Mutations in a minibinder against TsaE

The target was TsaE from Candidatus Levybacteria, a protein of tRNA threonylcarbamoyladenosine biosynthesis. The site comprised a loop bearing hydrophobic side chains, the adjoining strand and a nearby helical segment, bordered by charged residues. The binder had 88 residues and met this surface with two helices.

Target sequence: MEETEFITRSARETEDLGSKLAHNFRIGNIIVLTGELGAGKTTFVQGVGKAFNIKSRIISPTFILVRRHKVKLKTQNSKLKTTTPLDETRGKQNLKTLYHIDLYRLEDSEEIKNLGLEEIFEDPNAIFFVEWGEKHEELKASWEINFEILEKDKRRITLKHE

Starting binder sequence: MSEEIRENIYEAAEMVYSLQMSRKVIPIRLKALRKALIKLAESGGKNALEQLEEMADDLGIVKEDVEEAKEDMKDAREYIKEVAEMLQ

The predicted pose of the binder on its target:
Amino acid sequence: MEETEFITRSARETEDLGSKLAHNFRIGNIIVLTGELGAGKTTFVQGVGKAFNIKSRIISPTFILVRRHKVKLKTQNSKLKTTTPLDETRGKQNLKTLYHIDLYRLEDSEEIKNLGLEEIFEDPNAIFFVEWGEKHEELKASWEINFEILEKDKRRITLKHE
Amino acid sequence: MSEEIRENIYEAAEMVYSLQMSRKVIPIRLKALRKALIKLAESGGKNALEQLEEMADDLGIVKEDVEEAKEDMKDAREYIKEVAEMLQ
Repeated sequence: MEETEFITRSARETEDLGSKLAHNFRIGNIIVLTGELGAGKTTFVQGVGKAFNIKSRIISPTFILVRRHKVKLKTQNSKLKTTTPLDETRGKQNLKTLYHIDLYRLEDSEEIKNLGLEEIFEDPNAIFFVEWGEKHEELKASWEINFEILEKDKRRITLKHE
Repeated sequence: MSEEIRENIYEAAEMVYSLQMSRKVIPIRLKALRKALIKLAESGGKNALEQLEEMADDLGIVKEDVEEAKEDMKDAREYIKEVAEMLQ
């Protein structure tokens, strides 16, 4: 399926959609979020964060561009590992970090390069949500998610994979 | 060295790498914030109050993340000590 569409009728539904779809994303994925201001991009990321048990507040990283959020998919007990994993779960993702990036305030691709933002995408244990990511011409998205305002509370959310 | 201890050492290395990545993000944020402040000064100050308040809030977020990194460093140090105790 290259393209999937959802209709949401409230911010809560958009957040719930983010929570539902979180499990389709994989470590290393770069998810580009497109759409006008107020269309639901940050609300969707909040839903993903909820599914990943992120405790820190997910808000648009306005002038600082980038937020790092710890992902806690396993128990909070920080115990020494006493066994070698030998079962089907051995290959499970070791996702540690969600990066929330907002390029809205950047004017061109040279500014993105001068800030050194590309180094963040090298984190091997992370997933990346990039609002206004179309501004970064060299960014190769794993997913593109478009948010369209249909009516006051209604949104059309379209996902493209690849 | 047992495979169990080796796996715990690798986990400690991942904890340290996470700290390294946290440090990479802070300079990017501060550079972006500094550029925004300069741009505001050059613009003649339209909506300056609102923008300055947002920039101050953003710096507060950076401060919170620095405090979290400090706690993460403490946790990593304690984890390494625990792994060392497994060798006794």

All structures and outcomes were computational predictions, untested by experiment. Each variant was compared with the parent sequence, meaning the best design up to that point. Mutated residues always belong to the binder.

1. With threonine in place of Glu14 and glutamine in place of Val25, the binder was predicted to bind far less tightly. No reliable complex emerged. In the parent's first helix, Glu14 had hydrogen-bonded to target Asn125, and Val25 had nestled among target Val66, Arg68, Tyr99 and Ile120. An amide may suit that largely nonpolar niche poorly, although the mutations were not separated.

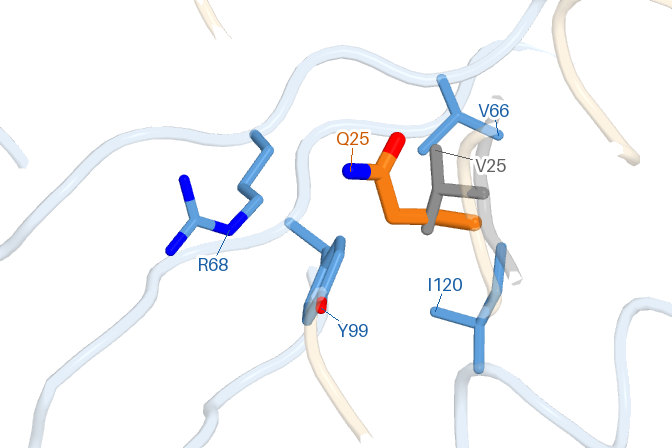
Glutamine in place of Val25 beside target Val66, Arg68, Tyr99 and Ile120, with the old side chain gray, the new one orange and target residues blue. Here and below, any dashes link polar atoms that lie close in one sampled model; the description keeps to bonds found in a majority of the models.

2. The best guess was that phenylalanine in place of Tyr17, methionine in place of both Ile28 and Ala32, and arginine in place of Lys31 weakened binding. Phe17 still lay against target Pro124. Met28 exchanged target Leu115 and Leu117 for Leu65 and Gly116, and Arg31 lacked the lysine's hydrogen bond to the target Asn114 backbone. Met32 kept the alanine's partners, target Leu65 and Leu115, so longer side chains may have disturbed an already close fit.

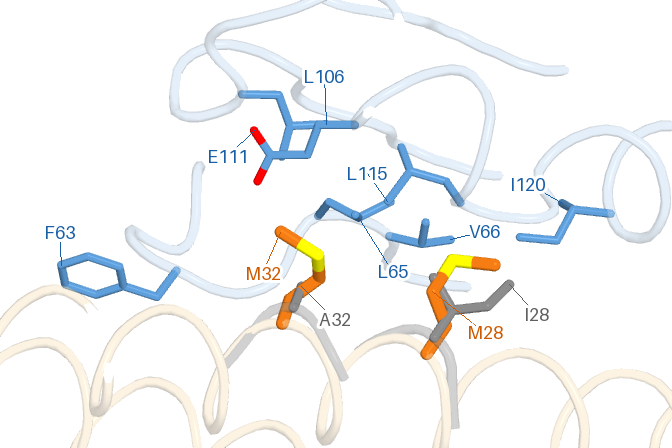
Methionine in place of Ile28 and Ala32, with target residues including Leu65, Leu115 and Ile120.

3. Lysine in place of Glu4, leucine in place of Lys31, tryptophan in place of Asp58 and glutamate in place of Asp65 gave a strongly negative computed outcome for binding. The binder could not be placed with confidence. Glu4 and Asp65 had lacked steady contacts, but Lys31 had bonded to the target Asn114 backbone, and Asp58, on the second helix, to target Thr62 and the Phe63 backbone. Losing these polar attachments was a plausible cause.

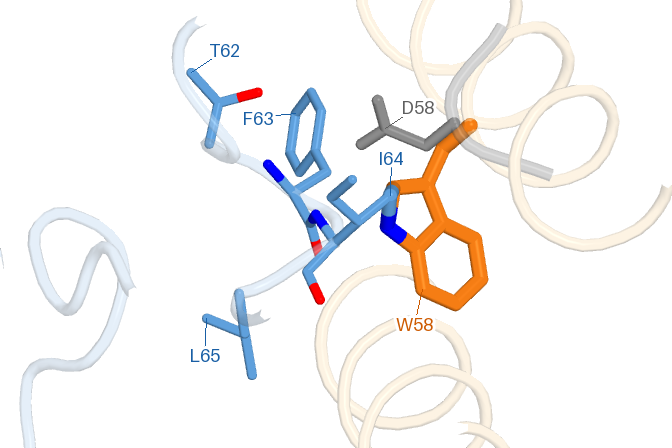
Tryptophan in place of Asp58, with target Thr62, Phe63, Ile64 and Leu65.

4. There was reason to expect that phenylalanine in place of Glu54 and glutamine in place of Tyr79 made binding weaker. Phe54 rested on target Phe63, as the glutamate had, but could not retain the salt bridge to target Arg105. Position 79 had no steady contact either way. The lost charge pair was an uncertain explanation, since a later improved variant also lacked it.

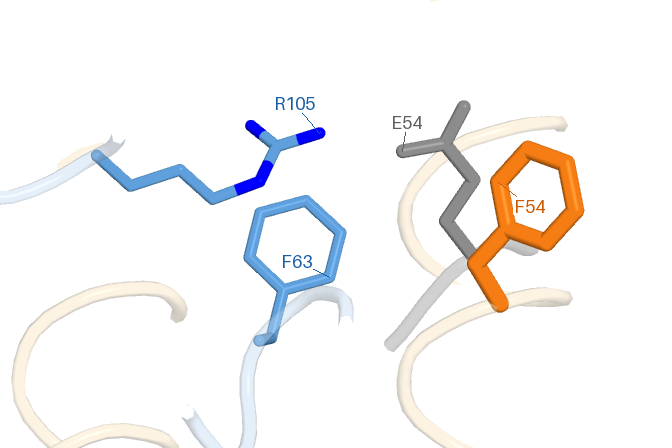
Phenylalanine in place of Glu54, with target Phe63 and Arg105.

5. If threonine was put in place of Tyr17, binding was likely to be better. The smaller residue still leaned on target Pro124. Elsewhere, binder Asp58 gained a hydrogen bond to the target Ile64 backbone, while binder Glu14 lost its bond to target Asn125. Removing the ring may have let the binder settle differently against the loop. This variant became the parent sequence.

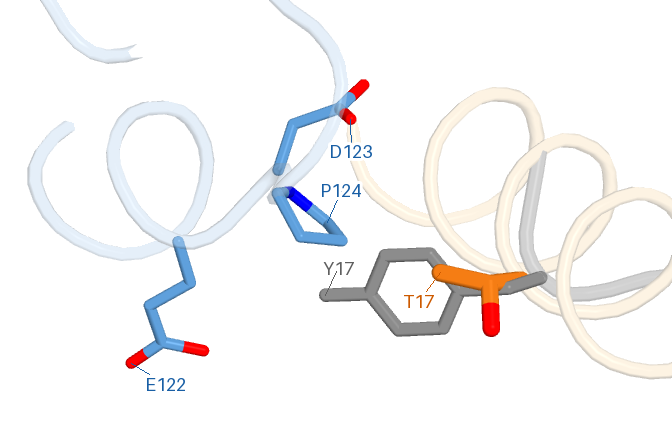
Threonine in place of Tyr17, with target Glu122, Asp123 and Pro124.

6. With glutamate in place of Ser18 and isoleucine in place of Asp58, much looser binding was predicted. The modelled arrangement was unreliable. Ser18 had only grazed target Arg68, whereas Asp58 had hydrogen-bonded to target Thr62 and the backbone of Phe63 and Ile64. Isoleucine's side chain cannot form such bonds, making it the likelier culprit.

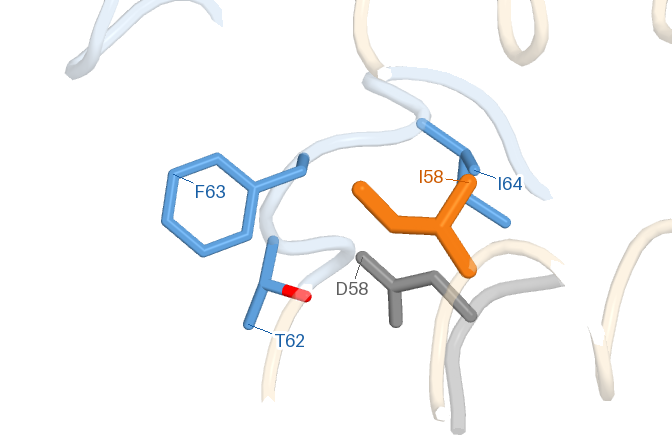
Isoleucine in place of Asp58, laid onto the parent's pose, with target Thr62, Phe63 and Ile64.

7. Leucine in place of both Thr17 and Ala36 was expected to weaken binding greatly. Leu17 remained against target Pro124, while Leu36, on the first helix, kept target Phe63 and also reached Arg105. Binder Asp58 lost its bond to the target Ile64 backbone. Extra bulk at either position may have shifted the binder against the loop.

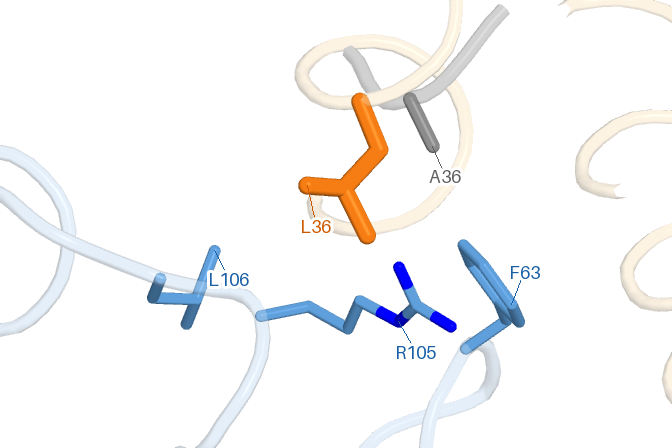
Leucine in place of Ala36, with target Phe63, Arg105 and Leu106.

8. For threonine in place of Ile28 and isoleucine in place of Ala36, the computed effect on binding was strongly negative. No dependable pose was found. Ile28 had lain against target Gly116, Leu117 and Ile120, an unpromising setting for a hydroxyl group. A branched residue at position 36 may also have crowded target Phe63, the alanine's partner.

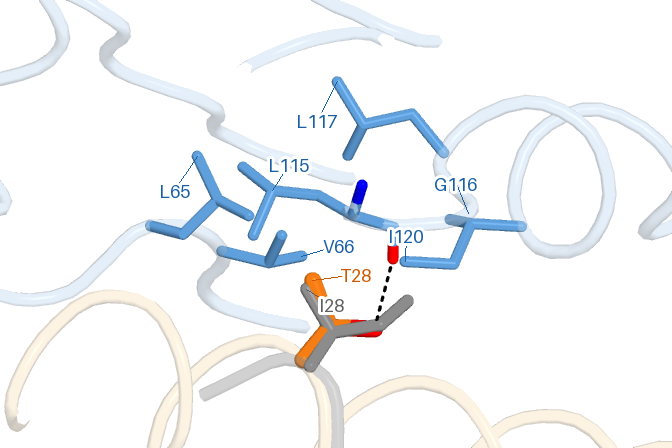
Threonine in place of Ile28, with target residues including Gly116, Leu117 and Ile120.

9. There were grounds to expect weaker binding from leucine in place of Asn8 and glycine in place of Ala32. Leu8 lost the asparagine's contact with target Lys81. Gly32 only brushed target Phe63 and Leu65, where the alanine's methyl had fitted against Leu65 and Leu115. Glycine probably left a gap, and it also tends to destabilize helices.

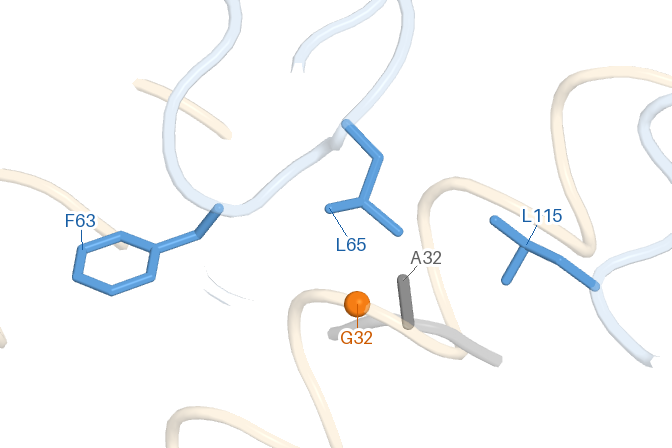
Glycine in place of Ala32, with target Phe63, Leu65 and Leu115.

10. If asparagine was put in place of Lys24, Asp72 and Glu82, and leucine in place of Ile61, binding was likely to be far poorer. Lys24 and Asp72 had formed salt bridges with target Glu122 and Lys70, respectively, which neutral asparagine could not preserve. Leu61 kept target Ile64 but lost Arg67, and position 82 stayed out of contact. The missing charge pairs may have accounted for much of the decline.

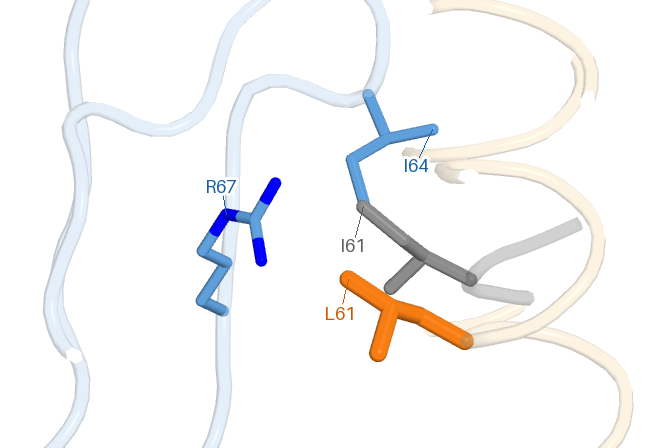
Leucine in place of Ile61, with target Ile64 and Arg67.

11. With glutamate in place of Thr17, asparagine in place of Met21, phenylalanine in place of Val25 and tyrosine in place of Ala32, the binder was predicted to hold the target far less tightly. Its position became uncertain. Thr17 had met target Pro124, and Met21 target Ile120, Glu122 and Asp123, so both nonpolar contacts gave way to more polar groups. The new rings may also have overfilled the spaces beside target Val66 and Leu65, previously occupied by Val25 and Ala32.

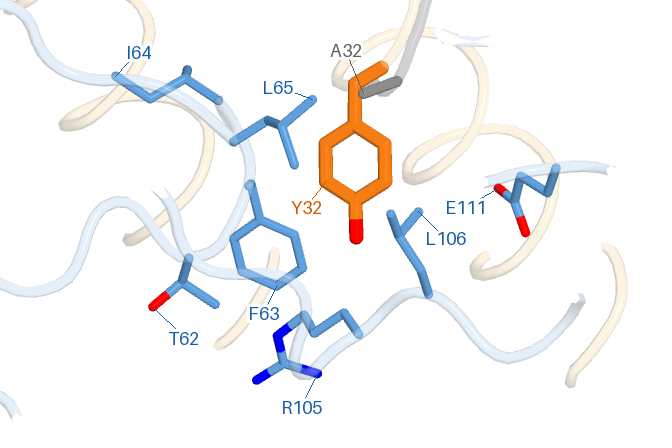
Tyrosine in place of Ala32, with target residues including Phe63, Ile64 and Leu65.

12. The expectation was that glutamine in place of Arg29 and Met86, glutamate in place of Asp57 and phenylalanine in place of Tyr79 strengthened binding. Gln29 preserved the arginine's contact with target Ile64 and hydrogen bond to the Val66 backbone, while the other new residues made no steady contact. Binder Ser18 gained a hydrogen bond to target Arg68, and salt bridges were both gained and lost. Removing a positive charge near target Arg67 and Arg68 may have helped, but no mutation was isolated. All four were carried forward.

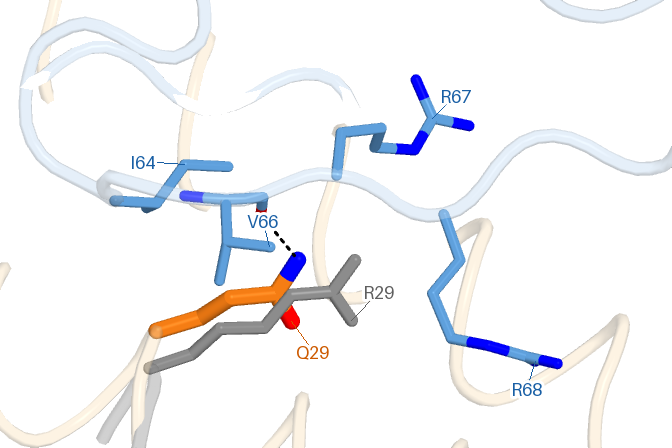
Glutamine in place of Arg29, with target Ile64, Val66, Arg67 and Arg68.

13. Alanine in place of Ser22 and glutamate in place of Asp58 gave a positive computed outcome for binding. Ala22, like the serine, scarcely reached target Arg68. In the parent, Asp58 had hydrogen-bonded only to the target Phe63 backbone. Glu58 bonded to the backbone of target Thr62, Phe63 and Ile64 and to the Thr62 side chain, and also lay against Pro61. Its extra methylene probably brought the carboxylate deeper into the loop, although it was not tested alone. Both mutations entered the parent sequence.

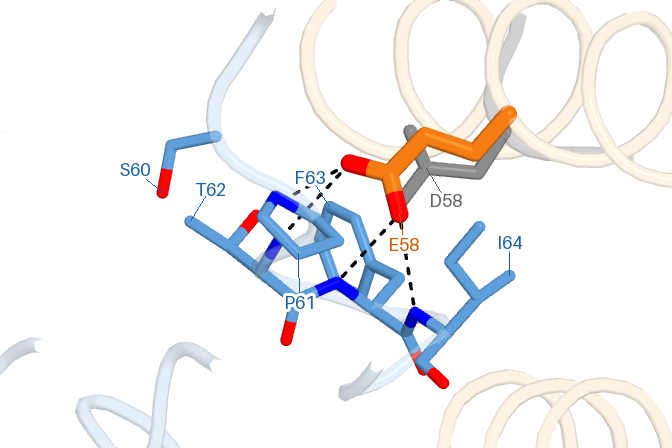
Glutamate in place of Asp58, with the target loop from Ser60 to Ile64.

14. There was reason to expect that valine in place of Ile28 and methionine in place of Ile61 left binding about the same. Val28 retained target Val66, Leu115, Gly116 and Leu117 and added Ile120. Met61 stayed on target Arg67 while trading Ile59 for Ile64. Both positions apparently tolerated these hydrophobic alternatives, and the parent was retained.

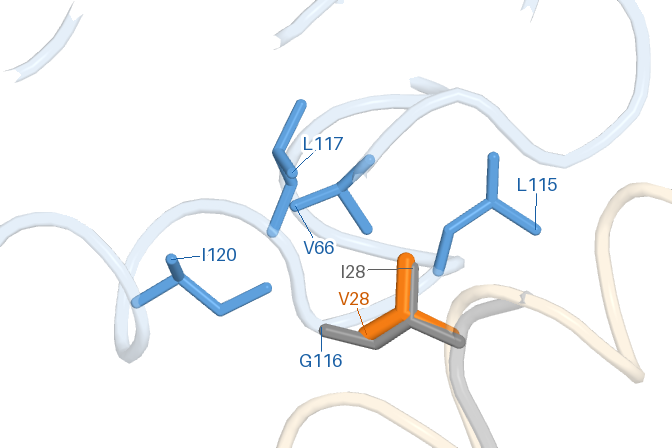
Valine in place of Ile28, with target Val66, Leu115, Gly116, Leu117 and Ile120.

15. If arginine was put in place of Glu58, binding was likely to be comparable. Arg58 gave up the glutamate's hydrogen bonds but bonded to the target Ser60 backbone and lay along Ile59 and Ile64. The backbone of binder Leu33 also gained a hydrogen bond to that of target Phe63. This suggested that reach and hydrogen bonding mattered more than negative charge. Glu58 was kept.

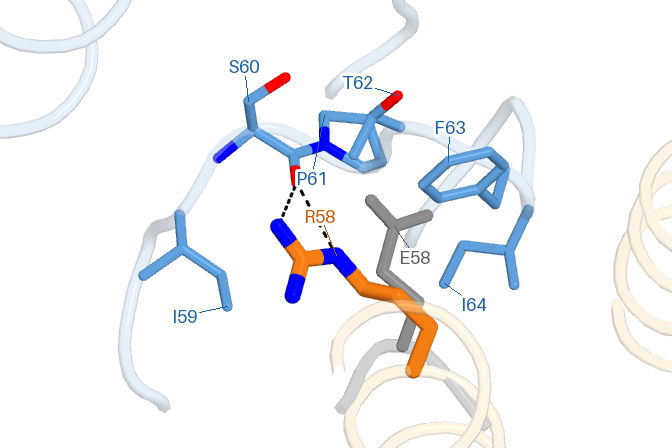
Arginine in place of Glu58, with the target loop from Ile59 to Ile64.

16. With tyrosine in place of Glu4, the binder was predicted to bind about as tightly as the parent. The glutamate, near the start of the first helix, had made no steady contact, whereas the ring lay against target Lys81, Thr82 and Thr83. These peripheral contacts seemed to add little, and the mutation was not retained.

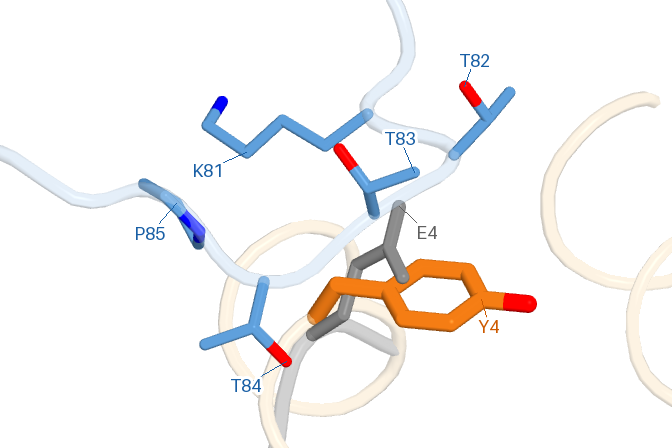
Tyrosine in place of Glu4, with target residues Lys81 to Pro85.

17. The best estimate was that serine in place of Ala22, isoleucine in place of Met55 and Val83, and aspartate in place of Glu58 weakened binding. Ser22 still skimmed target Arg68, Ile55 stayed on target Phe63, and position 83 remained out of contact. Asp58 touched target Ile64 but made none of the glutamate's hydrogen bonds. This again pointed to length at position 58, although position 22 had reverted with it.

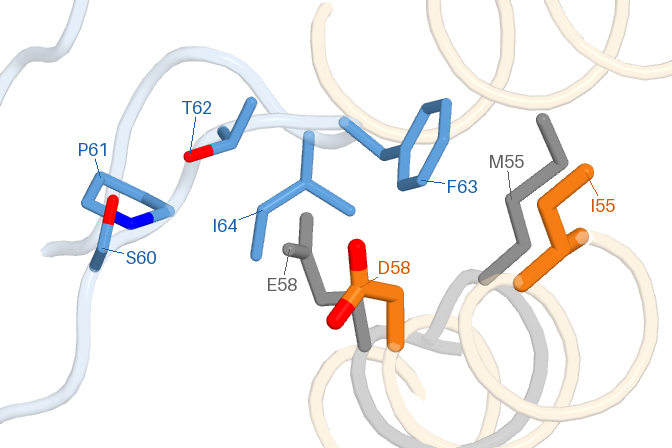
Aspartate in place of Glu58 and isoleucine in place of Met55, with the target loop from Ser60 to Ile64.

18. Glutamine in place of Glu82 had an essentially flat computed effect on binding. Neither residue, late in the second helix, steadily contacted the target, which probably explained the indifference to charge. The parent sequence was retained.

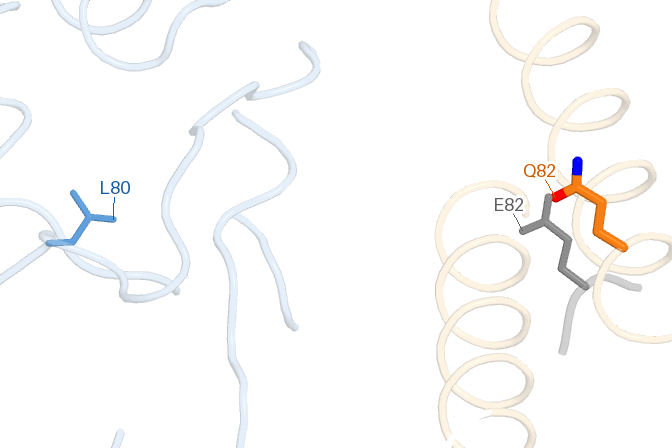
Glutamine in place of Glu82, with target Leu80.

The best design was variant 13, which carried Thr17, Ala22, Gln29, Glu57, Glu58, Phe79 and Gln86. It was predicted to bind far better than the starting design, with a confidently modelled interface.

Final binder sequence: MSEEIRENIYEAAEMVTSLQMARKVIPIQLKALRKALIKLAESGGKNALEQLEEMAEELGIVKEDVEEAKEDMKDAREFIKEVAEQLQ

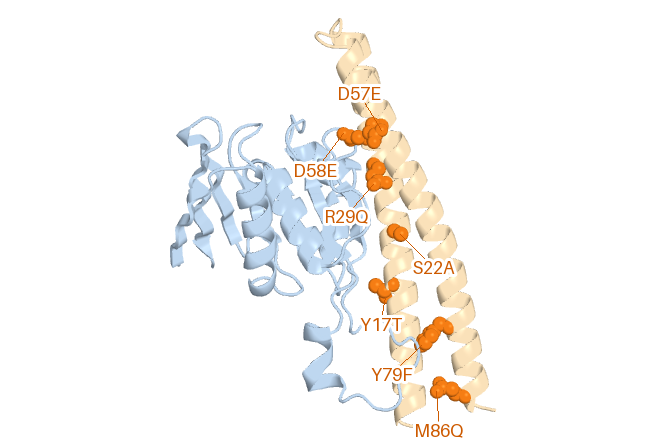
The final complex, with the target pale blue, the binder pale orange and side chains differing from the start as orange spheres.

The predictions favored a close fit around the target loop bearing Phe63 and Ile64. Binder Ala36, Gln51, Glu54 and Met55 surrounded the phenylalanine, and Gln29, Ala32 and Val62 met the isoleucine. A long polar side chain at position 58, glutamate or arginine, bonded to the loop's backbone, while Gln29 bonded to that of target Val66. Along the first helix, the favored residues were threonine at 17 against target Pro124, methionine at 21 against target Ile120, valine at 25 against target Val66, and isoleucine or valine at 28 against target Leu115 to Leu117. Complementary charges lined the edges, with binder Glu11 and Glu14 facing target Lys96, binder Glu68 and Asp72 facing target Lys70, and binder Lys39 facing target Glu107.

The predictions disfavored departures from alanine at 32 and 36, polar residues at 21, 25 and 28, an aromatic ring at 25, hydrophobic residues at 58, and neutralizing the charges at 24 and 72. These cautions came from combined mutations, so each individual contribution remained uncertain. Added contact at the periphery, as at position 4, brought no predicted gain.